The target is a rosid expansin: MFTTIAIYRAGIVPVQYRRVPCRKSGGVKFQLSGNPYFLIVLIYNVADAGDILRVLVKGSKTDWAPMTHNWGQNWHTGLKLVGQDLSFWVTTSDRKAVKFLSIVPSYWQFGQTYQGSINF

The starting nanobody, numbered sequentially like the target, is: EVQLVESGGGLVQAGGSLRLSCAASGFTAIILVSGWYRQAPGKQRVVVASIFRDGSTIYPDSVKGRFTISRDNAKNTVYLQMNSLKPEDTAVYYCAKITVSGGRFENHWGQGTQVTVSS

Backbone model:
Amino acid sequence: MFTTIAIYRAGIVPVQYRRVPCRKSGGVKFQLSGNPYFLIVLIYNVADAGDILRVLVKGSKTDWAPMTHNWGQNWHTGLKLVGQDLSFWVTTSDRKAVKFLSIVPSYWQFGQTYQGSINF
Amino acid sequence: EVQLVESGGGLVQAGGSLRLSCAASGFTAIILVSGWYRQAPGKQRVVVASIFRDGSTIYPDSVKGRFTISRDNAKNTVYLQMNSLKPEDTAVYYCAKITVSGGRFENHWGQGTQVTVSS
């Protein structure tokens, strides 16, 4: 970006054309689907940190367990997690990793979306 | 419109086998998982087999080793091979799919096929 010199030449307005990562409003979003025997999560509203490489899920009564990549930004697990608050540990392709602790309350329902306070 | 049509149910003696089929049509959304569920009289509908888009499968312990889910993507058909059938496998068996479109999950169900296992 050549912003410095061109910005203050006699009324010239800088034209912003850049490959800046697309910013997202708010934290990462998690939409839940499935049934009591498996959970599918759609992970979206992710800042331009690359693709998601790894997701772990933790219920309030479990330890961290890896989720299996399904398609796009969908991940699944065969753990029975209904009635537990949920945490997610997400790693992106640029090697950033964020823990989203207890962002899903224990009274959650399939079909609902929950949003963390953090983004990559 | 979206349709799921099950076939292959029927009456079988304990120890026998059945193969269920689920033909799908009208889907334009991304299919994330296809599955077989069953509901015995007076009981809740429960999953007995799932196959995810990546081909991975999940079975509850009650059917693991006896039931096998598979699919033929060219025919848009999902199968359930049921071996070593027991009277407790008696139920209505449903095909179901979870799809995603525009950031929204949807559940799709067939009308079910009866499986009856006699002793």

Every structure and outcome here is a computed prediction, with no lab measurement behind it.

## F105Y

Is F105Y at least as good as the starting design, our reference? No, it is predicted to fall far short.

In the binder's CDR3 loop, F105 rests against target Q31, L32, S33, I40 and L42. The tyrosine mutant has no reliable modelled pose. Its added hydroxyl may be hard to accommodate against this partly nonpolar patch.

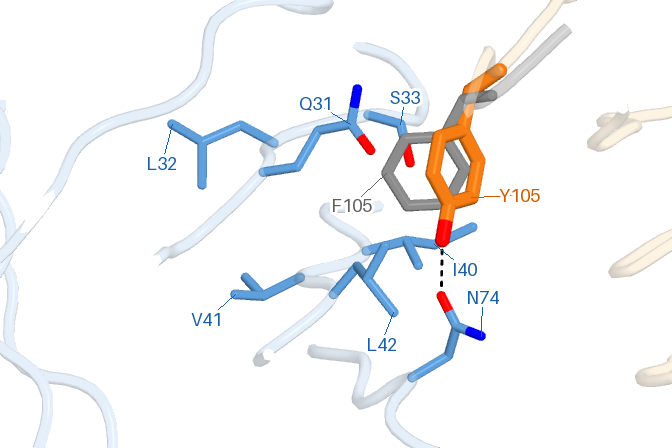
F105Y, with the old side chain gray, the new one orange, and target residues including Q31, S33, I40 and L42 blue. The close-ups each come from a single predicted structure, whose polar contacts are dashed; some don't hold up in repeat predictions, and the text doesn't count them.

## G103L

Does G103L bind better or worse than the reference? Better; predicted binding improves greatly.

G103 in CDR3 only grazes target Q31 and L42. Leucine lies against target Y44 and makes a backbone hydrogen bond to Q31. Covering an aromatic surface that glycine cannot reach probably helps, although binder V33, F52 and F105 lose contact with target I40. This mutant becomes the reference.

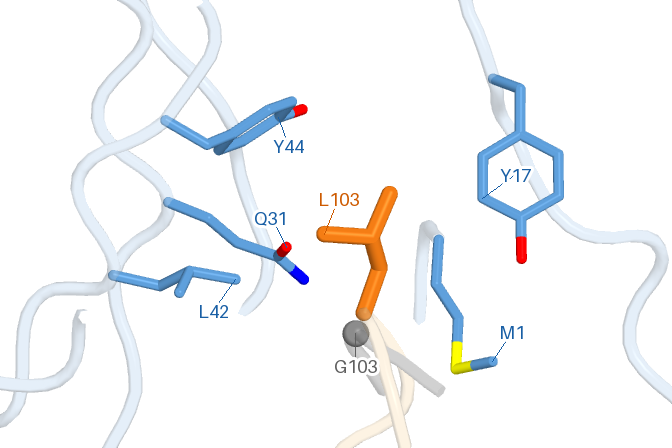
G103L near target Q31, L42 and Y44, with the old binder laid onto the new pose.

## V33A

How does V33A affect recognition of the target? Predicted recognition suffers badly.

Both valine and alanine touch target F38 from this CDR1 position, so the contacts alone do not explain the loss. With two fewer carbons, alanine may fill the space beside the ring less snugly.

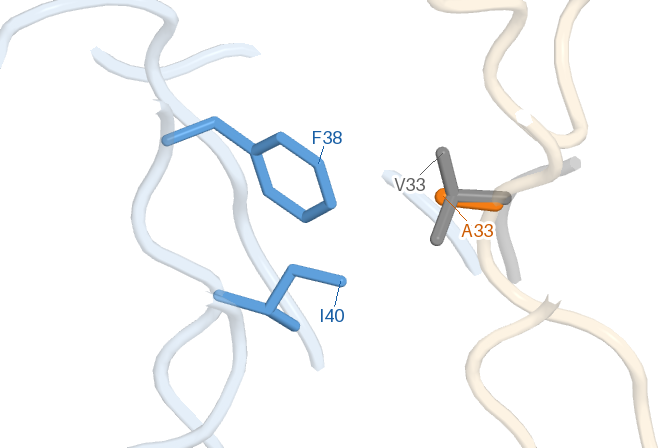
V33A beside target F38 and I40.

## R104Q+E106G

Should we worry about what R104Q+E106G does to binding? No, the pair is predicted to enhance it.

Neither CDR3 position holds a steady contact with the target, before or after. Removing two charges and adding a flexible glycine might help the loop settle, but the contacts offer no explanation, and neither substitution can be credited alone. Both join G103L in the reference.

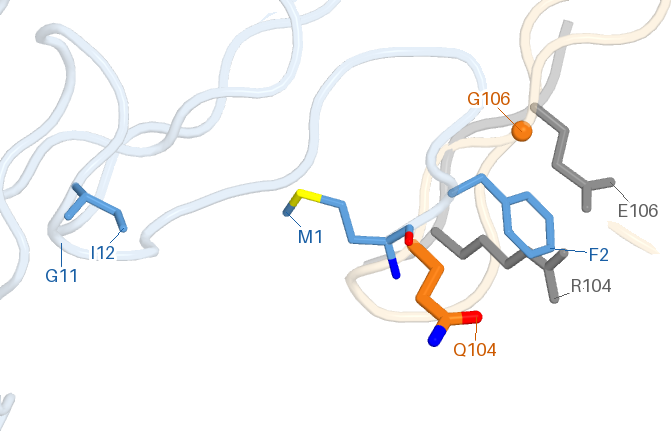
R104Q+E106G with target M1, F2, G11 and I12.

## L103N

Does L103N make the nanobody a weaker binder? Yes, it is predicted to be much weaker.

In the current reference, binder L103 nestles against target L42 and Y44. Asparagine gives up both contacts and makes a backbone hydrogen bond to target Q31, and the pose shifts. The side chains are similar in size, which suggests that nonpolar packing matters more here than that bond.

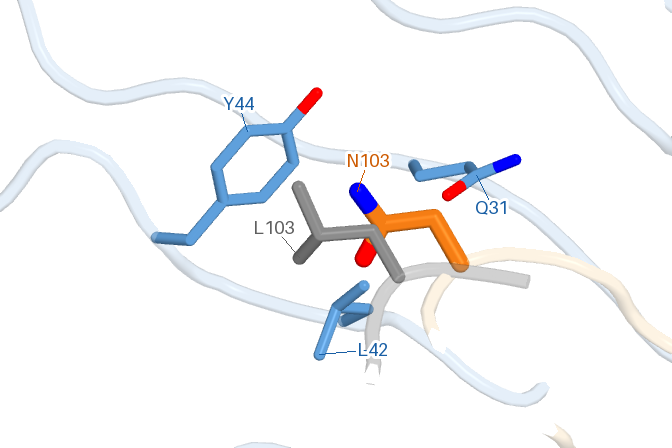
L103N beside target Q31, L42 and Y44.

## F52T

Is F52T affinity-enhancing, affinity-reducing or neutral? It is computed to be strongly affinity-reducing.

F52 in CDR2 meets the rings of target F38 and H76, whereas the shorter threonine reaches only F38. Elsewhere the binder gains contacts with target N35 and Y37, but its I58, I98 and V100 lose target G78, F38 and W71, respectively. The phenyl ring may help seat the wider interface.

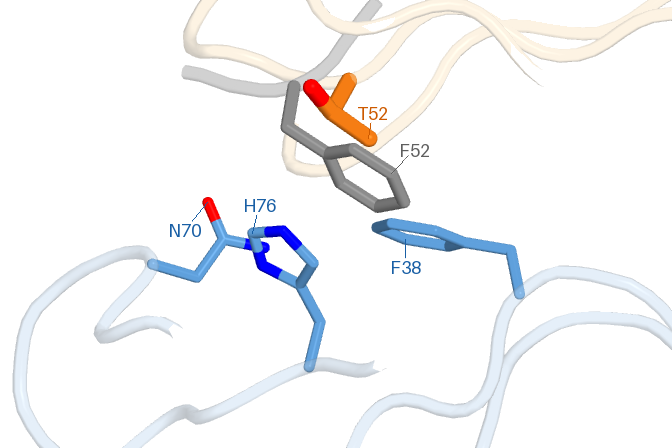
F52T beside target F38, N70 and H76.

## D54N+I58K

Does D54N+I58K clear the bar set by the reference? No, the prediction puts it far below.

In CDR2, D54 skims target T68 and H76, and I58 sits against target G78. The mutant cannot be placed on the target with confidence. Losing a negative charge or putting lysine at a packing site could each be responsible.

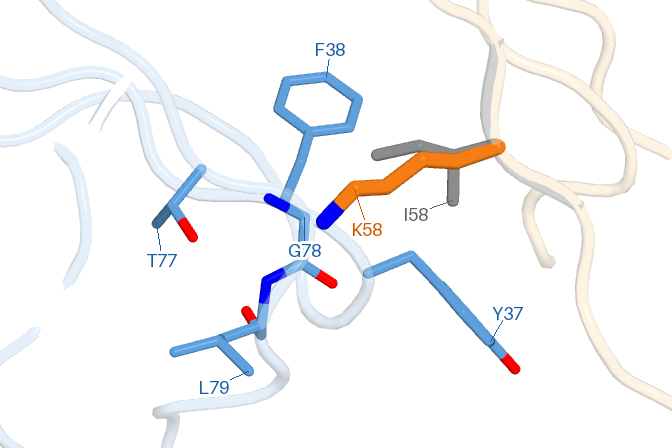
I58K near target Y37, F38 and G78, with the mutant laid onto the reference pose.

## F105L

Would F105L bind better or worse than the reference? Worse; predicted binding drops.

Binder F105 now covers target Q31, S33, I40 and L42, of which leucine keeps only Q31 and L42. Binder I98 also loses target G34, while binder V47 gains target N35. Nonpolar character alone appears insufficient at position 105.

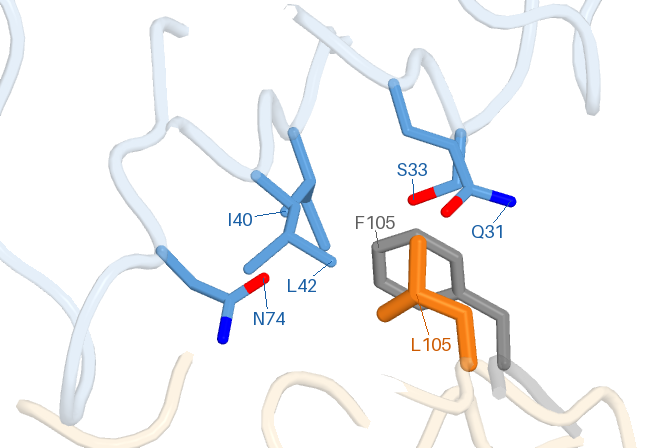
F105L among target Q31, S33, I40 and L42.

## F52L+D54N

What does F52L+D54N do to recognition? Modelled recognition suffers greatly.

Leucine still meets target F38 and H76, and asparagine, like aspartate, only brushes target T68 and H76. Farther away, hydrogen bonds from binder L32 to target N70 and from binder Y37 to target N35 disappear, as does binder I58's contact with target G78. New contacts with target N35 and F38 apparently fail to compensate. The effects of the two substitutions cannot be separated.

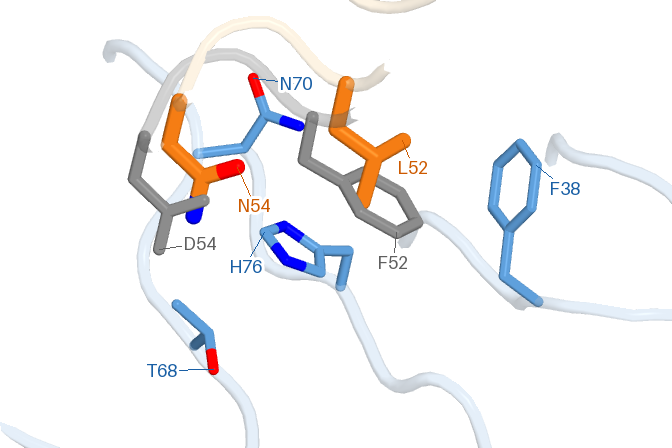
F52L+D54N near target F38, T68, N70 and H76.

## I30M+I98H

Is I30M+I98H cause for concern? Yes, binding is predicted to worsen.

In CDR1, methionine keeps isoleucine's contact with target W71. In CDR3, I98 presses against target G34, F38 and I40. Histidine retains F38 and I40 and forms hydrogen bonds to target S33 and the G34 backbone. Those bonds may not repay the cost of burying a polar ring, though methionine could also contribute to the loss.

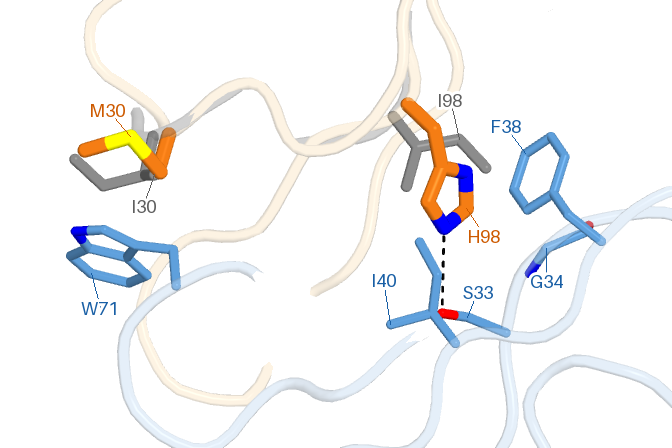
I30M+I98H with target S33, G34, F38, I40 and W71.

## F105R

Does F105R weaken the binder? Yes, weaker binding is expected.

Arginine forms hydrogen bonds to target S33 and N74 but loses phenylalanine's packing against Q31, I40 and L42. A charged group is probably a poor match for the nonpolar side chains of that target strand.

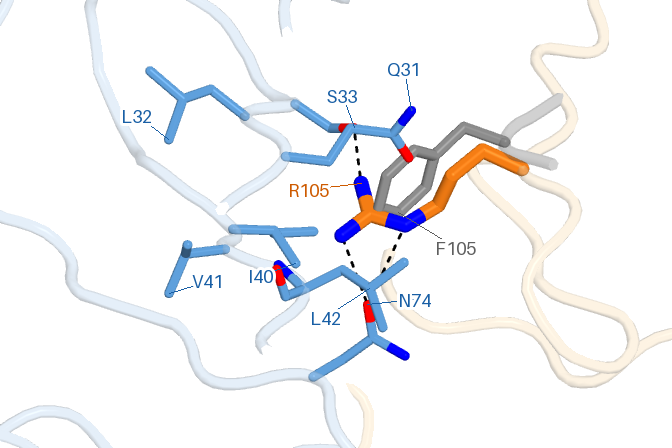
F105R among target Q31, S33, I40, L42 and N74.

## L32Q+F105L

Does L32Q+F105L enhance affinity, reduce it or leave it unchanged? It sharply reduces predicted affinity.

Binder L32, in CDR1, lies against target I40, N70 and N74, and its backbone hydrogen-bonds to N70. Binder F105 also touches target I40. No dependable pose emerges for the mutant. Since F105L alone costs less, the polar glutamine probably adds to the damage.

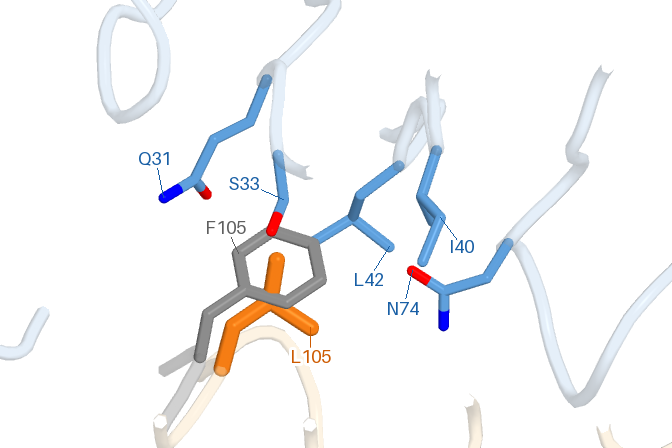
F105L near target Q31, S33, I40 and L42, with the double mutant laid onto the reference pose.

## F105I

Is F105I at least as good as the reference? Yes, it roughly matches it in the prediction.

Isoleucine makes only glancing contact with target Q31, S33, L42 and N74 in place of phenylalanine's close packing, and binder I58 loses target G78. These contacts do not explain why isoleucine is tolerated when leucine is not, but a ring seems dispensable. The reference keeps F105.

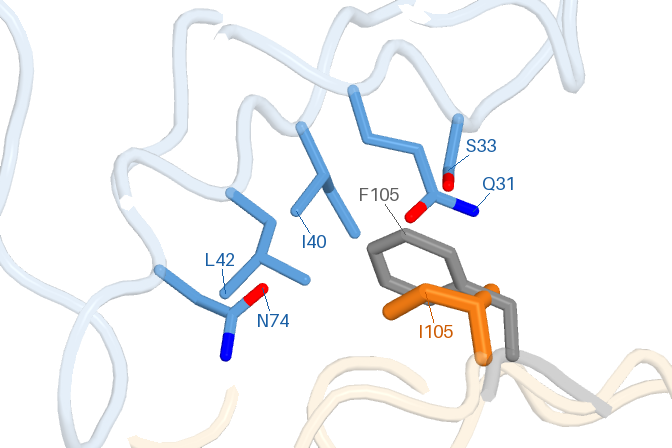
F105I among target Q31, S33, I40, L42 and N74.

## L32S+F52Q

If we ordered L32S+F52Q, should we expect better or worse binding? Worse; predicted binding drops steeply.

The pair replaces the leucine that meets target I40, N70 and N74 and the phenylalanine that meets target F38 and H76. The mutant's placement is uncertain. Turning two nonpolar contacts polar plausibly undermines the interface, though each one's share is unknown.

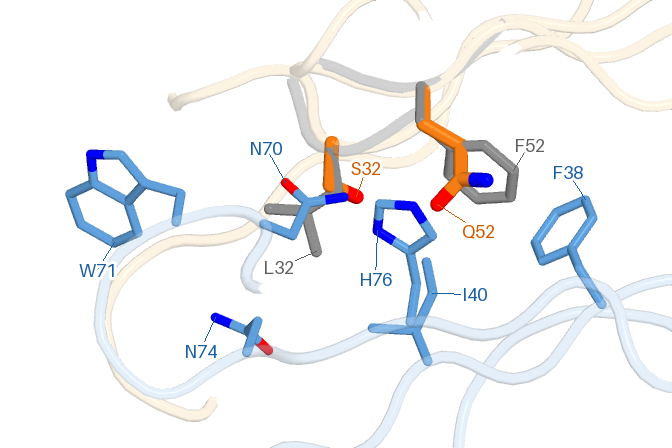
L32S+F52Q near target F38, I40, N70 and H76, with the mutant laid onto the reference pose.

## L32N

How does recognition respond to L32N? It is predicted to suffer severely.

This mutant changes binder position 32 alone and yields no trustworthy pose. Asparagine could in principle keep the backbone bond to target N70, so the likelier problem is losing leucine's nonpolar surface against target I40. That fits the glutamine and serine double mutants too.

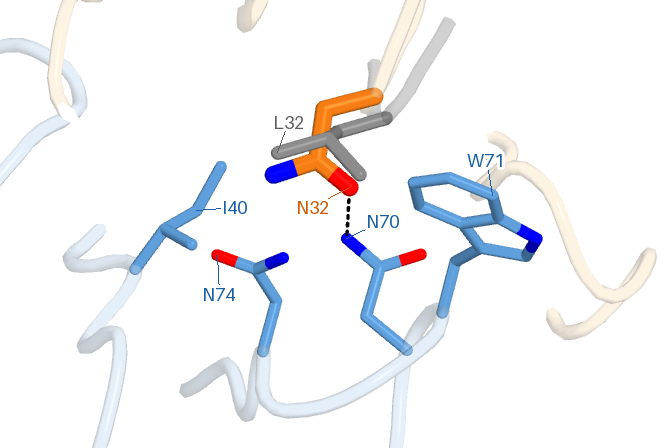
L32N beside target I40, N70, W71 and N74.

## F52H+D54T

Need we worry about F52H+D54T? Yes, binding is predicted to worsen greatly.

Histidine keeps a ring at the position facing target F38 and H76, but a smaller, more polar one. Threonine removes a charge near target T68 and H76. Without a reliable pose, the new contacts are unknown, and either substitution could be responsible.

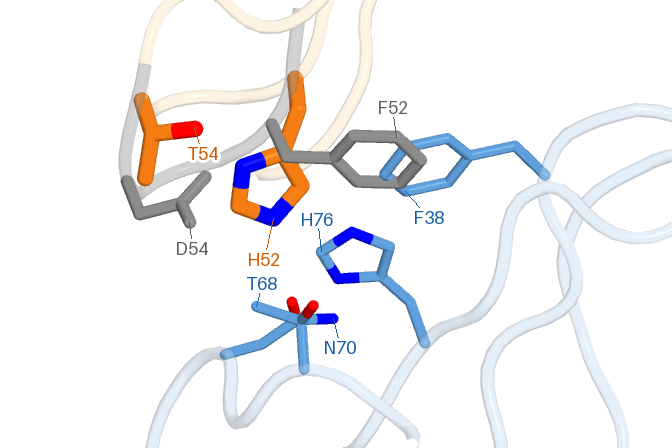
F52H+D54T near target F38, T68, N70 and H76.

## S56A

Is the S56A mutant a weaker binder? Yes, it is computed to be far weaker.

S56 in CDR2 only brushes target H76, and alanine makes no lasting contact. Elsewhere, binder L32 loses its backbone bond to target N70, binder R53 loses its packing there, and binder I58 leaves target G78. The serine hydroxyl may support the loop's shape and so position other residues.

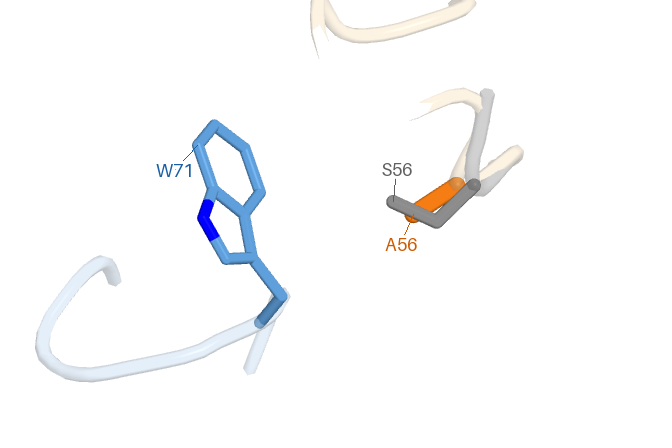
S56A with target W71, the old binder laid onto the new pose.

## What the predictions favor

The best design overall is G103L+R104Q+E106G, which has a confidently modelled interface and is predicted to bind far better than the start: EVQLVESGGGLVQAGGSLRLSCAASGFTAIILVSGWYRQAPGKQRVVVASIFRDGSTIYPDSVKGRFTISRDNAKNTVYLQMNSLKPEDTAVYYCAKITVSGLQFGNHWGQGTQVTVSS

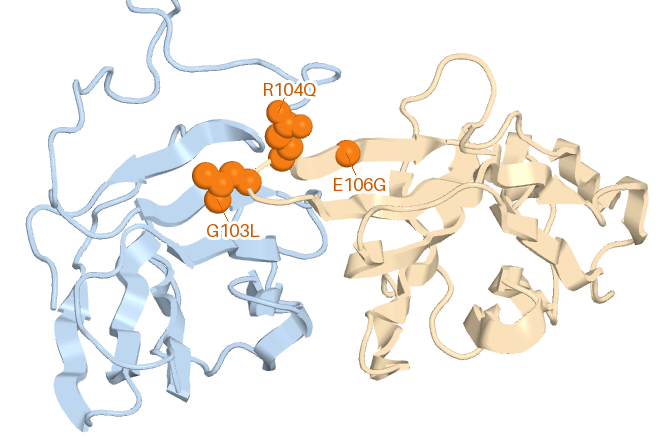
The final complex, with the target pale blue, the binder pale orange and the side chains changed by G103L+R104Q+E106G as orange spheres.

The predictions favor well-fitted nonpolar side chains over this target's aromatic and aliphatic surface. The clearest cases are binder L32 against target I40, V33 against target F38, F52 against target F38 and H76, and L103 against target L42 and Y44. Binder position 105 accepts phenylalanine or isoleucine, while leucine, arginine and especially tyrosine fare worse.

Around these binder positions, the predictions favor S56 and the Q104 and G106 pair, despite little direct contact. Keeping I30, D54, I58 and I98 is prudent, although they are changed only in pairs. The predictions argue against shrinking the side chains at 33, 52 and 103, making 32 or 103 polar, and trading nonpolar packing for extra hydrogen bonds.